# Designing an antibody Fv against a PB1 domain-containing protein

The target is a PB1 domain-containing protein from the fluke family Opisthorchiidae, possibly just one domain of it. The site combines a helical face with neighbouring loops and carries both acidic and basic side chains.

Target sequence: MPVVKIHLKLPEPKKPEVCRWTPNKPLNDLTIKDIHNRCEKMDDGTYDNYSIRWNDGTDMCLITNNDQLREAIRLQRAKIKDTEEEFSFYVEAHPPVKSAGGRPAARPR

Starting Fv: VH: QVQLQESGPGLVKPSETLSLTCSVSGASITGNSWIWIRQPAGKGLEWIGRFRQIGITDYNPSLRSRVTMSVDTSKNQFSLKLTSVTAADTAVYYCARRTTTTTDGGLKIYWGQGTLVTVSS VL: DIQMTQSPATLSASVGDRVSITCRASQSIEKLLAWYQQKPGKAPKLLIYKASTLASGVPSRFSGSGSGSEFTLTISSLQPDDFAIYYCQQFESDSWTFGQGTKVEIK

Here is the predicted structure of the unmutated complex.
């Protein structure tokens, strides 16, 4: 069974967390929502807004939809031996945004 | 101060579509988690759905075939549509923002005041 | 779906009493449970999340305990402001569910 390694960065002062997770579904069926749900369990439901990246060997590439997740899994799988499959994702939990549209400090130039 | 206000028609005819809007001030719709719940008179709370990020939306399975939530970032609004309504959909509807505090990173929920929607001929 | 069952449905108590409400999940939800208080005509108020963590501004007389499938909300010394309906809610799954509610009323 493939193992997913989640590297979760939490807002300061909390320390980053890493866990190994074996999803209850084939990796081809894994969704961004599945990763968000796992991260919520890692921080005990404290955060629910995350950005997901993977390392392609050169850059930390953003994953914002399931097509990009498919691509990340396909490319990581092409480099992994069949006896130990481990897929890494780098996830950052986000604190709340302090301002909204229509705010007094709107950013005109 | 984050403020949420539900708006929409208070009366909807059976078989038609219930549409509600949550207008938000003091927080951006993007980068936050948004919830609809409802409560029929004298009954318990029922979760309708949660929007976390674009592309990450969860719906109550019993409502999924009839419910859609959407976000209008230009108006900073979070909306609910429920199709083919019946008398069973009569309830007070609440929108809410689920977020974290800046002081200790704890969970906080900001609520709208609630709006009554009656489904009647 | 994870079913949440509260007991008792109604609890009659006096100011100063220690009261407890239980919530049972149909399967393990680890610690991913919240407690809410709701007064008539008002939106619910978050009291406790992660089973035992008090939300900001909640009085210390409220406490939560449990993990897995059985959880308890305790009010150590009931105050007049505490007569309300209490709901548990699981957030372990992406299909959130509430308990049916427990009304705490004056004896």
């Amino acid at each position: 069974m493939p193992v997913v390694k989640i590297h979760l960065k939490l807002p300061e002062p909390k320390k980053p967390e890493v866990c190994r997770w074996t999803p209850n579904k084939p990796l081809n069926d894994l969704t961004i929502k599945d990763i968000h749900n796992r991260c919520e369990k890692m921080d005990d439901g404290t955060y629910d807004n995350y950005s997901i990246r993977w390392n392609d060997g050169t850059d930390m590439c953003l994953i914002t939809n399931n097509d990009q997740l498919r691509e990340a899994i396909r490319l990581q799988r092409a480099k992994i031996k069949d006896t130990e499959e481990e897929f890494s994702f780098y996830v950052e939990a986000h604190p709340p945004v302090k301002s909204a549209g229509g705010r007094p400090a709107a950013r005109p130039r | 101060q984050v403020q949420l206000q539900e708006s929409g028609p208070g009366l909807v005819k059976p078989s038609e579509t219930l549409s509600l809007t949550c207008s938000v001030s003091g927080a951006s719709i993007t980068g936050n988690s948004w919830i609809w719940i409802r409560q029929p008179a004298g009954k318990g709370l029922e979760w309708i759905g949660r929007f976390r990020q674009i592309g990450i939306t969860d719906y109550n399975p019993s409502l999924r075939s009839r419910v859609t939530m959407s976000v209008d970032t230009s108006k900073n609004q979070f909306s609910l549509k429920l199709t083919s309504v019946t008398a069973a959909d009569t309830a007070v509807y609440y929108c809410a923002r689920r977020t974290t505090t800046t002081t200790d990173g704890g969970l906080k929920i900001y609520w709208g005041q609630g709006t009554l929607v009656t489904v009647s001929s | 779906d994870i079913q949440m069952t509260q007991s008792p449905a109604t609890l009659s108590a006096s100011v100063g009493d220690r009261v407890s409400i239980t919530c049972r999940a149909s399967q393990s939800i680890e610690k991913l449970l919240a407690w809410y208080q709701q007064k008539p005509g008002k939106a619910p108020k978050l009291l406790i999340y992660k089973a035992s963590t008090l939300a900001s501004g909640v009085p210390s007389r409220f406490s939560g305990s449990g993990s897995g499938s059985e959880f308890t909300l305790t009010i150590s010394s009931l105050q007049p402001d505490d007569f309300a309906i209490y709901y548990c809610q699981q957030f372990e799954s992406d299909s959130w569910t509430f308990g049916q509610g427990t009304k705490v009323e004056i004896k």

Binder residues carry H: (heavy chain) or L: (light chain), and unprefixed residues belong to the target. Numbering is sequential along each chain. All structures and binding effects here are computed, so however believable, they are not measurements. Each step is compared with the template, the best design so far, which stays in place unless a variant outranks it.

## Step 1: H:Thr102→Ile and L:Asp94→Tyr

H:Thr102 in CDR-H3 grazes Lys98, and L:Asp94 in CDR-L3 grazes Lys33 and Asn37. Predicted binding is greatly reduced. No reliable pose emerges, and such faint original contacts do not explain why.

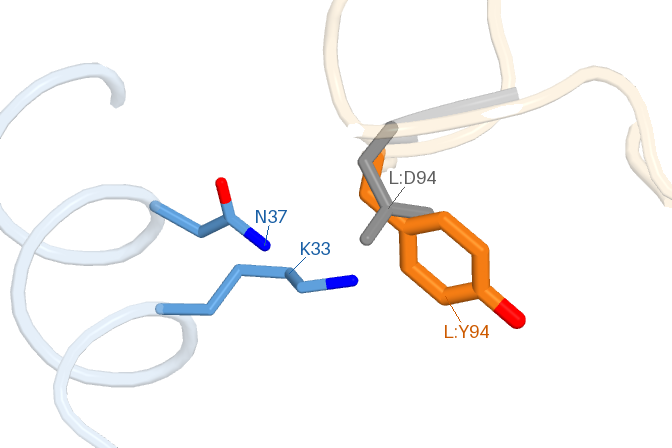
L:Asp94→Tyr beside Lys33 and Asn37, with the old side chain gray, the new one orange and target residues blue. These views use one predicted model apiece and draw its polar contacts as dashes; a bond that most other predictions lack is treated as absent in the text.

## Step 2: H:Arg98→Lys and H:Thr100→Val

In CDR-H3, H:Arg98 salt-bridges Asp48 and hydrogen-bonds to the Gly45 backbone, while H:Thr100 rests against Thr46, Tyr47 and Pro96. Predicted binding is improved, and both substitutions enter the template.

Lysine keeps those bonds, adds a salt bridge to Glu40 and lies against Asp48. Valine keeps threonine's neighbours, with a methyl replacing the hydroxyl. Better charge pairing, more hydrophobic packing or both may be responsible.

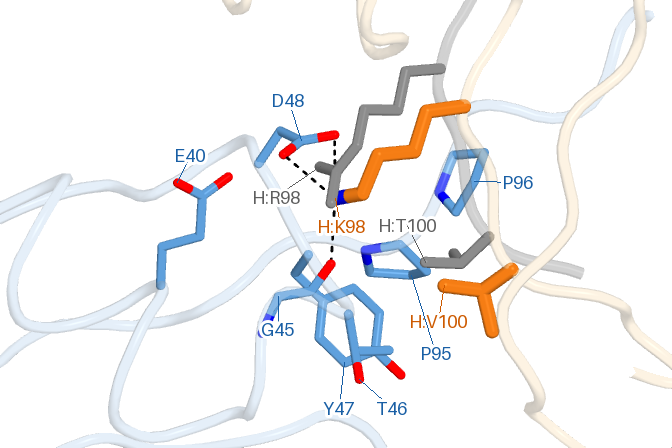
H:Arg98→Lys and H:Thr100→Val with Glu40, Gly45, Thr46, Tyr47, Asp48 and Pro96.

## Step 3: H:Arg50→Leu and L:Phe91→Tyr

H:Arg50 in CDR-H2 forms salt bridges with Glu40 and Asp48, and L:Phe91 in CDR-L3 sits against Gly45. The variant scores far below the template and cannot be placed with confidence. Leucine's inability to pair with the acids is a likely cause.

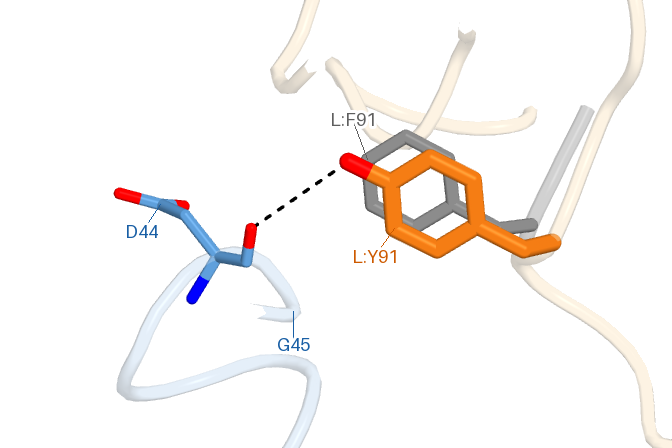
L:Phe91→Tyr near Asp44 and Gly45.

## Step 4: H:Gly31→Tyr and L:Trp96→His

H:Gly31 in CDR-H1 brushes Asn49 and Pro95 through Val97, while L:Trp96 in CDR-L3 has no stable target contact. The pair is predicted to impair binding. Tyrosine meets Val97, but H:Arg50 and H:Lys98 lose their salt bridges to Asp48, probably a poor trade.

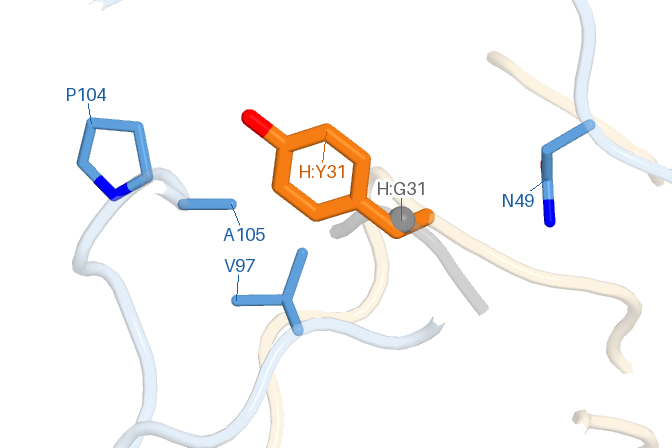
H:Gly31→Tyr with Asn49, Val97, Pro104 and Ala105.

## Step 5: H:Arg50→Tyr and H:Ile56→Thr

H:Arg50 pairs with Glu40 and Asp48, while H:Ile56, also in CDR-H2, covers helical Ile32, Lys33 and His36. These substitutions are predicted to be severely damaging. The pose becomes uncertain, plausibly because a positive charge and a hydrophobic surface disappear together.

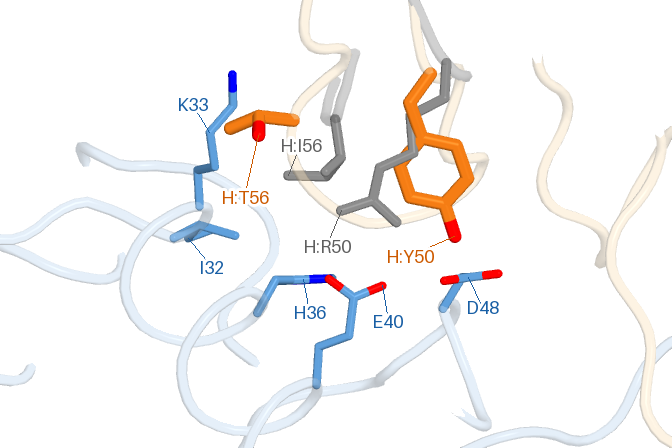
H:Arg50→Tyr and H:Ile56→Thr overlaid on the template's pose, with Ile32, Lys33, His36, Glu40 and Asp48.

## Step 6: H:Gln53→Ile and L:Leu32→Glu

H:Gln53 in CDR-H2 contacts His36 and Asn49 and hydrogen-bonds to the Tyr50 backbone. L:Leu32 in CDR-L1 leans on Lys41 and Asp44. Predicted binding is sharply reduced.

Isoleucine retains only Asn49 and glutamate scarcely reaches Lys41, although L:Asp94 gains a salt bridge to Lys33. The lost hydrogen bond may matter, as may repulsion between glutamate and Asp44.

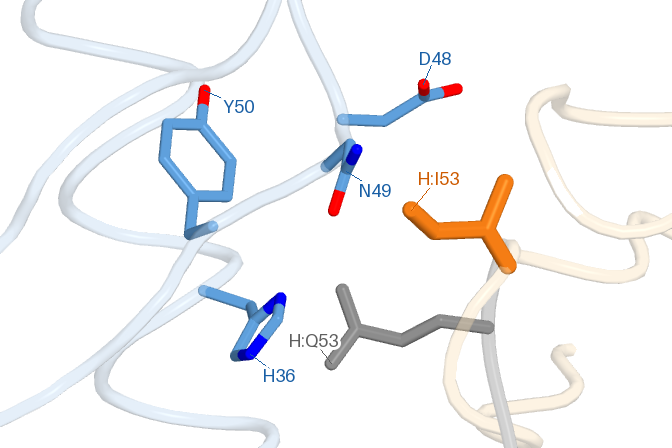
H:Gln53→Ile among His36, Asp48, Asn49 and Tyr50.

## Step 7: H:Arg97→Tyr and L:Lys50→His

H:Arg97 in CDR-H3 skims Pro96, and L:Lys50 in CDR-L2 rests on Asp44. Predicted binding is essentially unchanged, so the template stays. Tyrosine makes no lasting contact, while histidine adds a hydrogen bond to the Asp44 backbone. Losses elsewhere, including the H:Thr57 backbone bond to Lys33, may offset that gain.

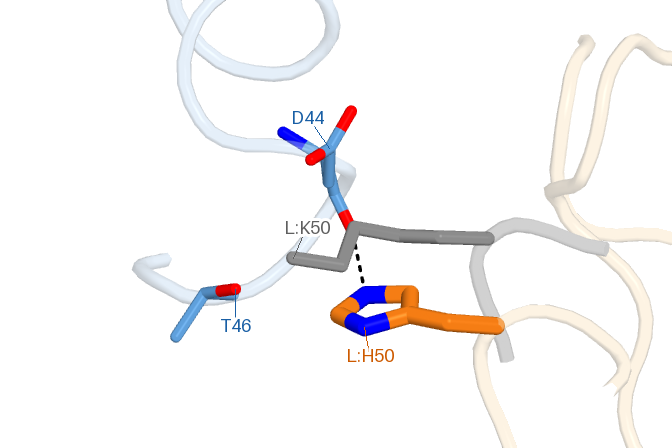
L:Lys50→His beside Asp44 and Thr46.

## Step 8: H:Ser33→Lys and H:Arg50→Lys

H:Ser33 in CDR-H1 hydrogen-bonds to Asp48, which H:Arg50 engages along with Glu40. The pair is predicted to impair binding severely, and no dependable pose results. Positive charge alone seems insufficient: H:Lys33 may crowd the site, or H:Lys50 may lack the reach of arginine's branched guanidinium group.

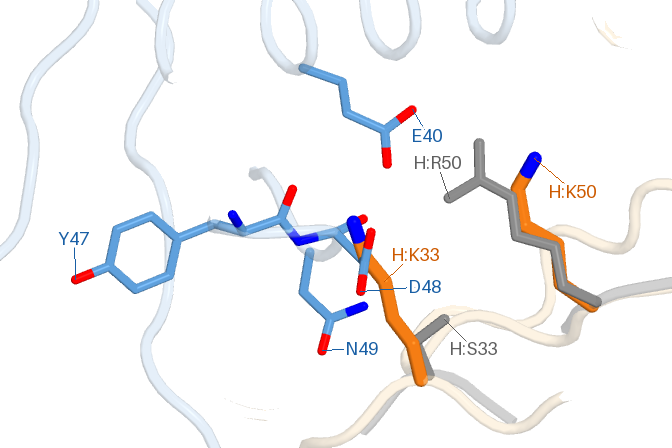
H:Ser33→Lys and H:Arg50→Lys overlaid on the template's pose, with Glu40, Tyr47, Asp48 and Asn49.

## Step 9: H:Gly105→Leu and L:Glu92→Phe

H:Gly105 in CDR-H3 lightly touches Thr46, and L:Glu92 in CDR-L3 lies along Lys41, forming a salt bridge. This variant scores above the template and replaces it.

Leucine reaches Lys14, and phenylalanine stays against Lys41 without the charge pair. Lysine's long hydrocarbon stem can accept nonpolar partners, which may favor either substitution.

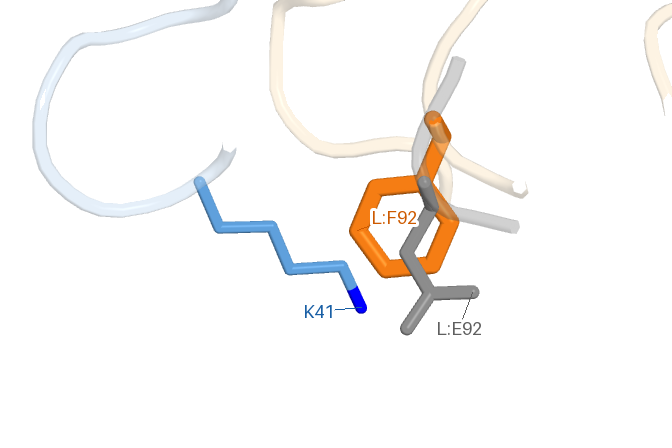
L:Glu92→Phe next to Lys41.

## Step 10: H:Ile56→Leu and H:Asp58→Glu

In CDR-H2, H:Ile56 covers Ile32, Lys33 and His36, and H:Asp58 salt-bridges Lys33. Predicted binding is strongly reduced. Leucine keeps the same neighbours, but glutamate touches Lys33 without a salt bridge and the pose shifts. This patch appears sensitive to side-chain length or branching.

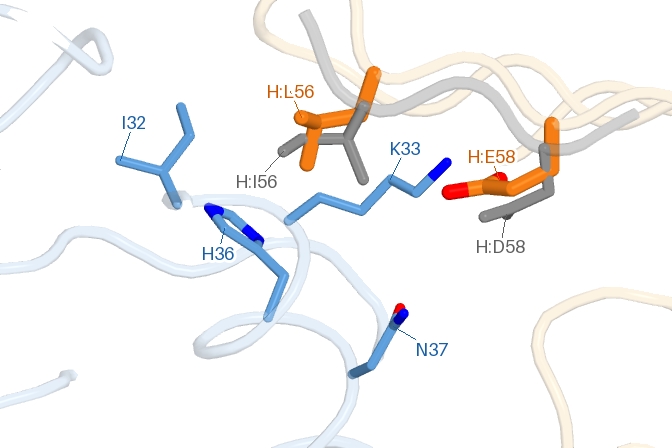
H:Ile56→Leu and H:Asp58→Glu with Ile32, Lys33, His36 and Asn37.

## Step 11: H:Arg50→Asn and H:Leu105→Tyr

H:Arg50 bridges Glu40 and Asp48, and H:Leu105 lies against Lys14. The result scores far below the template, with no trustworthy pose. Short, neutral asparagine cannot form salt bridges, a likely cost, though tyrosine may contribute too.

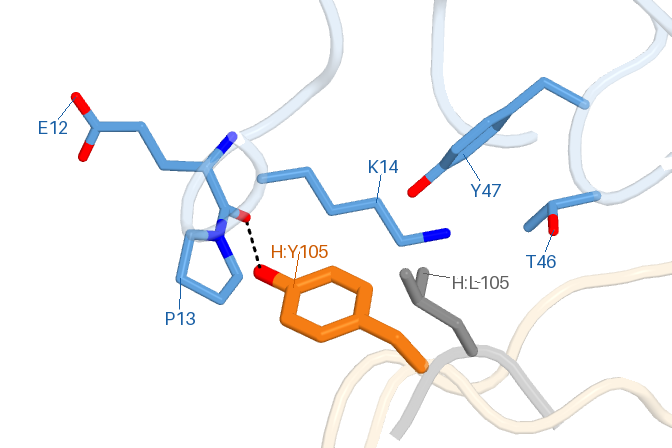
H:Leu105→Tyr with Glu12, Pro13, Lys14, Thr46 and Tyr47.

## Step 12: H:Ser28→Gly and H:Arg52→Lys

H:Ser28 in CDR-H1 contacts Val97. H:Arg52 in CDR-H2 salt-bridges Glu40, rests on Asp48 and hydrogen-bonds to Asn37 and, through its backbone, Asn49. The pair is predicted to be highly damaging, leaving the pose unresolved. Lysine probably cannot serve all of arginine's partners, and glycine may loosen CDR-H1.

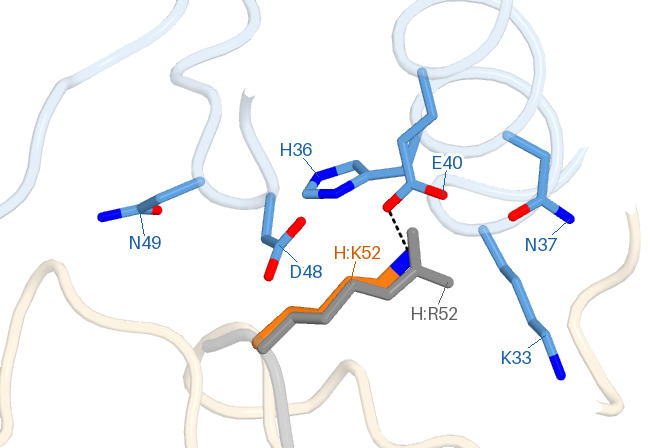
H:Arg52→Lys among Asn37, Glu40, Asp48 and Asn49.

## Step 13: H:Ile56→Tyr and H:Thr99→Arg

H:Ile56 sits on Ile32, Lys33 and His36, and H:Thr99 in CDR-H3 on Pro96. Predicted binding is greatly reduced. No convincing pose is found, perhaps because one or both larger side chains do not fit.

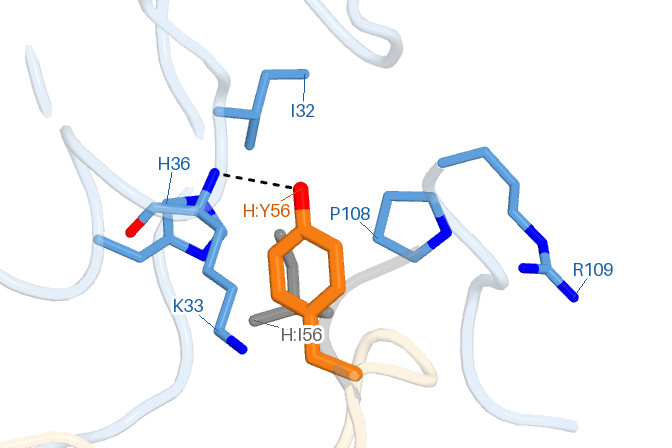
H:Ile56→Tyr with Ile32, Lys33, His36, Pro108 and Arg109.

## Step 14: H:Thr30→Asn and H:Ser33→Thr

In CDR-H1, H:Thr30 grazes Val97 and H:Ser33 lies against Asp48. The variant scores far below the template. Asparagine has no stable contact, while the new threonine both touches and hydrogen-bonds to Asp48. These contacts do not explain the drop.

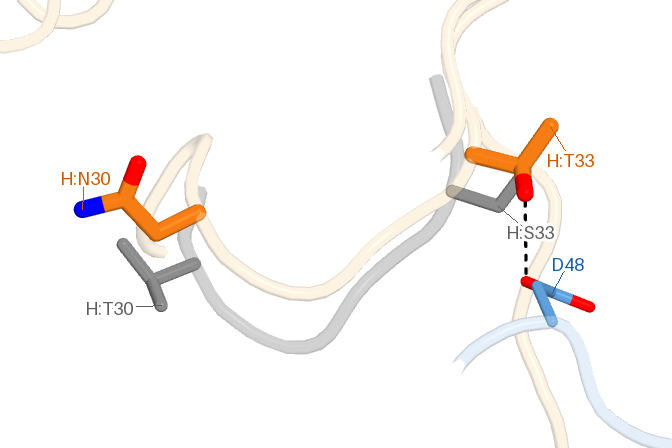
H:Thr30→Asn and H:Ser33→Thr with Asp48.

## Step 15: H:Gly26→Leu and L:Phe91→Asn

H:Gly26 in CDR-H1 brushes Lys98, as L:Phe91 does Asp44 and Gly45. Together the substitutions are predicted to impair binding greatly. Both new residues hardly meet the target, so the cost may be indirect: H:Leu105 leaves Lys14, positively charged L:Lys50 approaches that lysine, and L:Asp94 loses its hydrogen bond to Asn37.

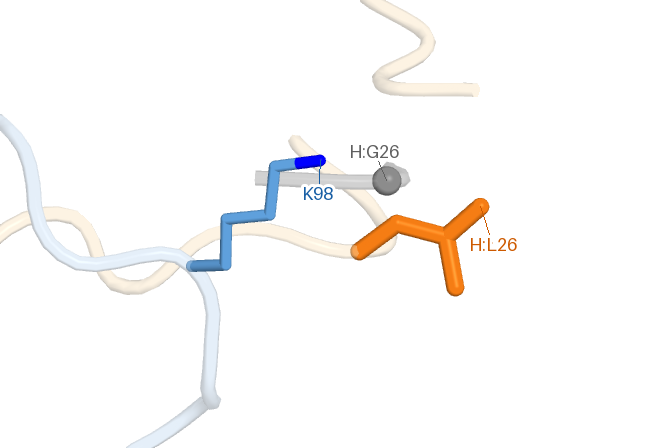
H:Gly26→Leu near Lys98.

## Step 16: H:Ser33→Gly and L:Phe92→Trp

H:Ser33 rests on Asp48, and L:Phe92 on Lys41. Predicted binding is reduced. Tryptophan keeps Lys41 and adds a backbone hydrogen bond to it, but glycine scarcely contacts Asp48. The pose shifts and backbone bonds to Val97 and Asn49 disappear, which may outweigh the gain.

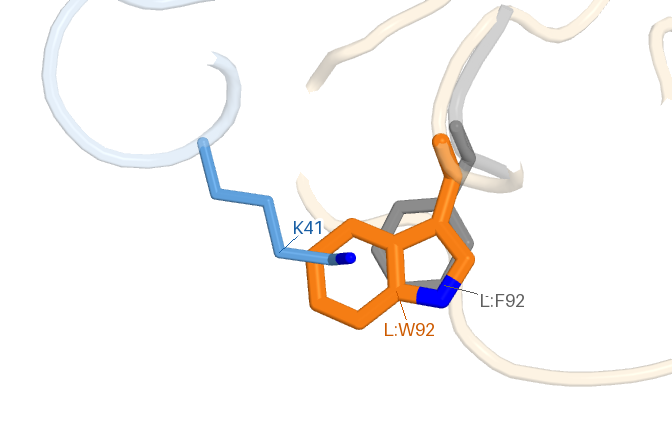
L:Phe92→Trp beside Lys41.

## Step 17: H:Ile54→Glu and H:Leu107→Arg

Neither H:Ile54 in CDR-H2 nor H:Leu107 in CDR-H3 contacts the target consistently. The pair is predicted to be advantageous and joins the template.

Glutamate makes no lasting contact, and arginine only skims Gly45. Elsewhere, H:Gln53 gains packing against Asn49 while some contacts with Glu40, Pro96 and Val97 are lost, so the interface offers no clear explanation.

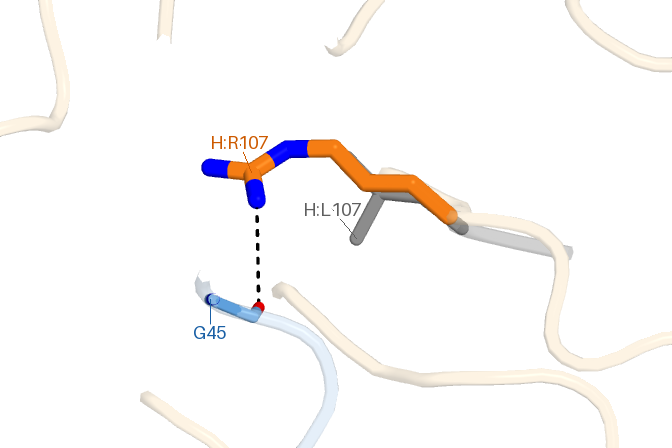
H:Leu107→Arg near Gly45.

## Step 18: L:Leu32→Tyr and L:Phe91→Leu

L:Leu32 leans on Asp44, and L:Phe91 grazes Asp44 and Gly45. The substitutions are predicted to be tolerated, scoring about level with the template, and are not kept.

Tyrosine settles against Lys41, and leucine has no stable contact. A new L:Phe92 backbone bond to Lys41 may balance the loss of H:Lys98's bonds to Gly45 and Thr46.

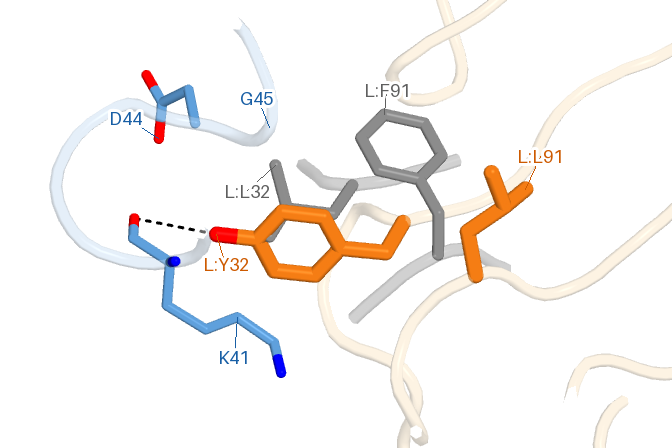
L:Leu32→Tyr and L:Phe91→Leu with Lys41, Asp44 and Gly45.

## The final design

The best design comes from step 17 and scores far above the start, with a confidently predicted interface. It carries H:Ile54→Glu, H:Arg98→Lys, H:Thr100→Val, H:Gly105→Leu, H:Leu107→Arg and L:Glu92→Phe.

Final Fv: VH: QVQLQESGPGLVKPSETLSLTCSVSGASITGNSWIWIRQPAGKGLEWIGRFRQEGITDYNPSLRSRVTMSVDTSKNQFSLKLTSVTAADTAVYYCARKTVTTTDLGRKIYWGQGTLVTVSS VL: DIQMTQSPATLSASVGDRVSITCRASQSIEKLLAWYQQKPGKAPKLLIYKASTLASGVPSRFSGSGSGSEFTLTISSLQPDDFAIYYCQQFFSDSWTFGQGTKVEIK

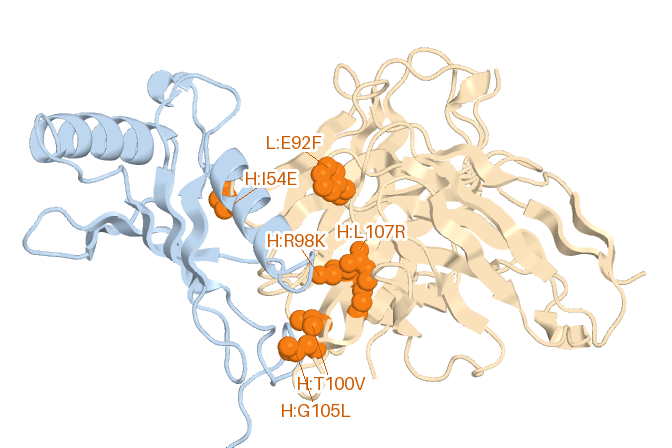
The final complex, with the target pale blue, the binder pale orange and side chains that differ from the start as orange spheres.

## What this target wants from a binder

Because every step changes two residues, preferences at single positions are inferences. The predictions favor a basic cluster facing Glu40 and Asp48, made of H:Arg50, H:Arg52 and H:Lys98, with small, polar H:Ser33 alongside. At the helix they favor branched H:Ile56, short, acidic H:Asp58 for Lys33, and H:Gln53, which spans His36 and the Tyr50 backbone.

Around this core they favor nonpolar side chains: H:Val100 against Tyr47 and Pro96, H:Leu105 against Lys14 and L:Phe92 against Lys41. Charged H:Glu54 and H:Arg107 are favored together, for unclear reasons.

The predictions argue against replacing H:Arg50 or H:Arg52, even with lysine, against resizing H:Ser33, H:Ile56 or H:Asp58, and against trading the salt bridges to Asp48 for contacts at the rim.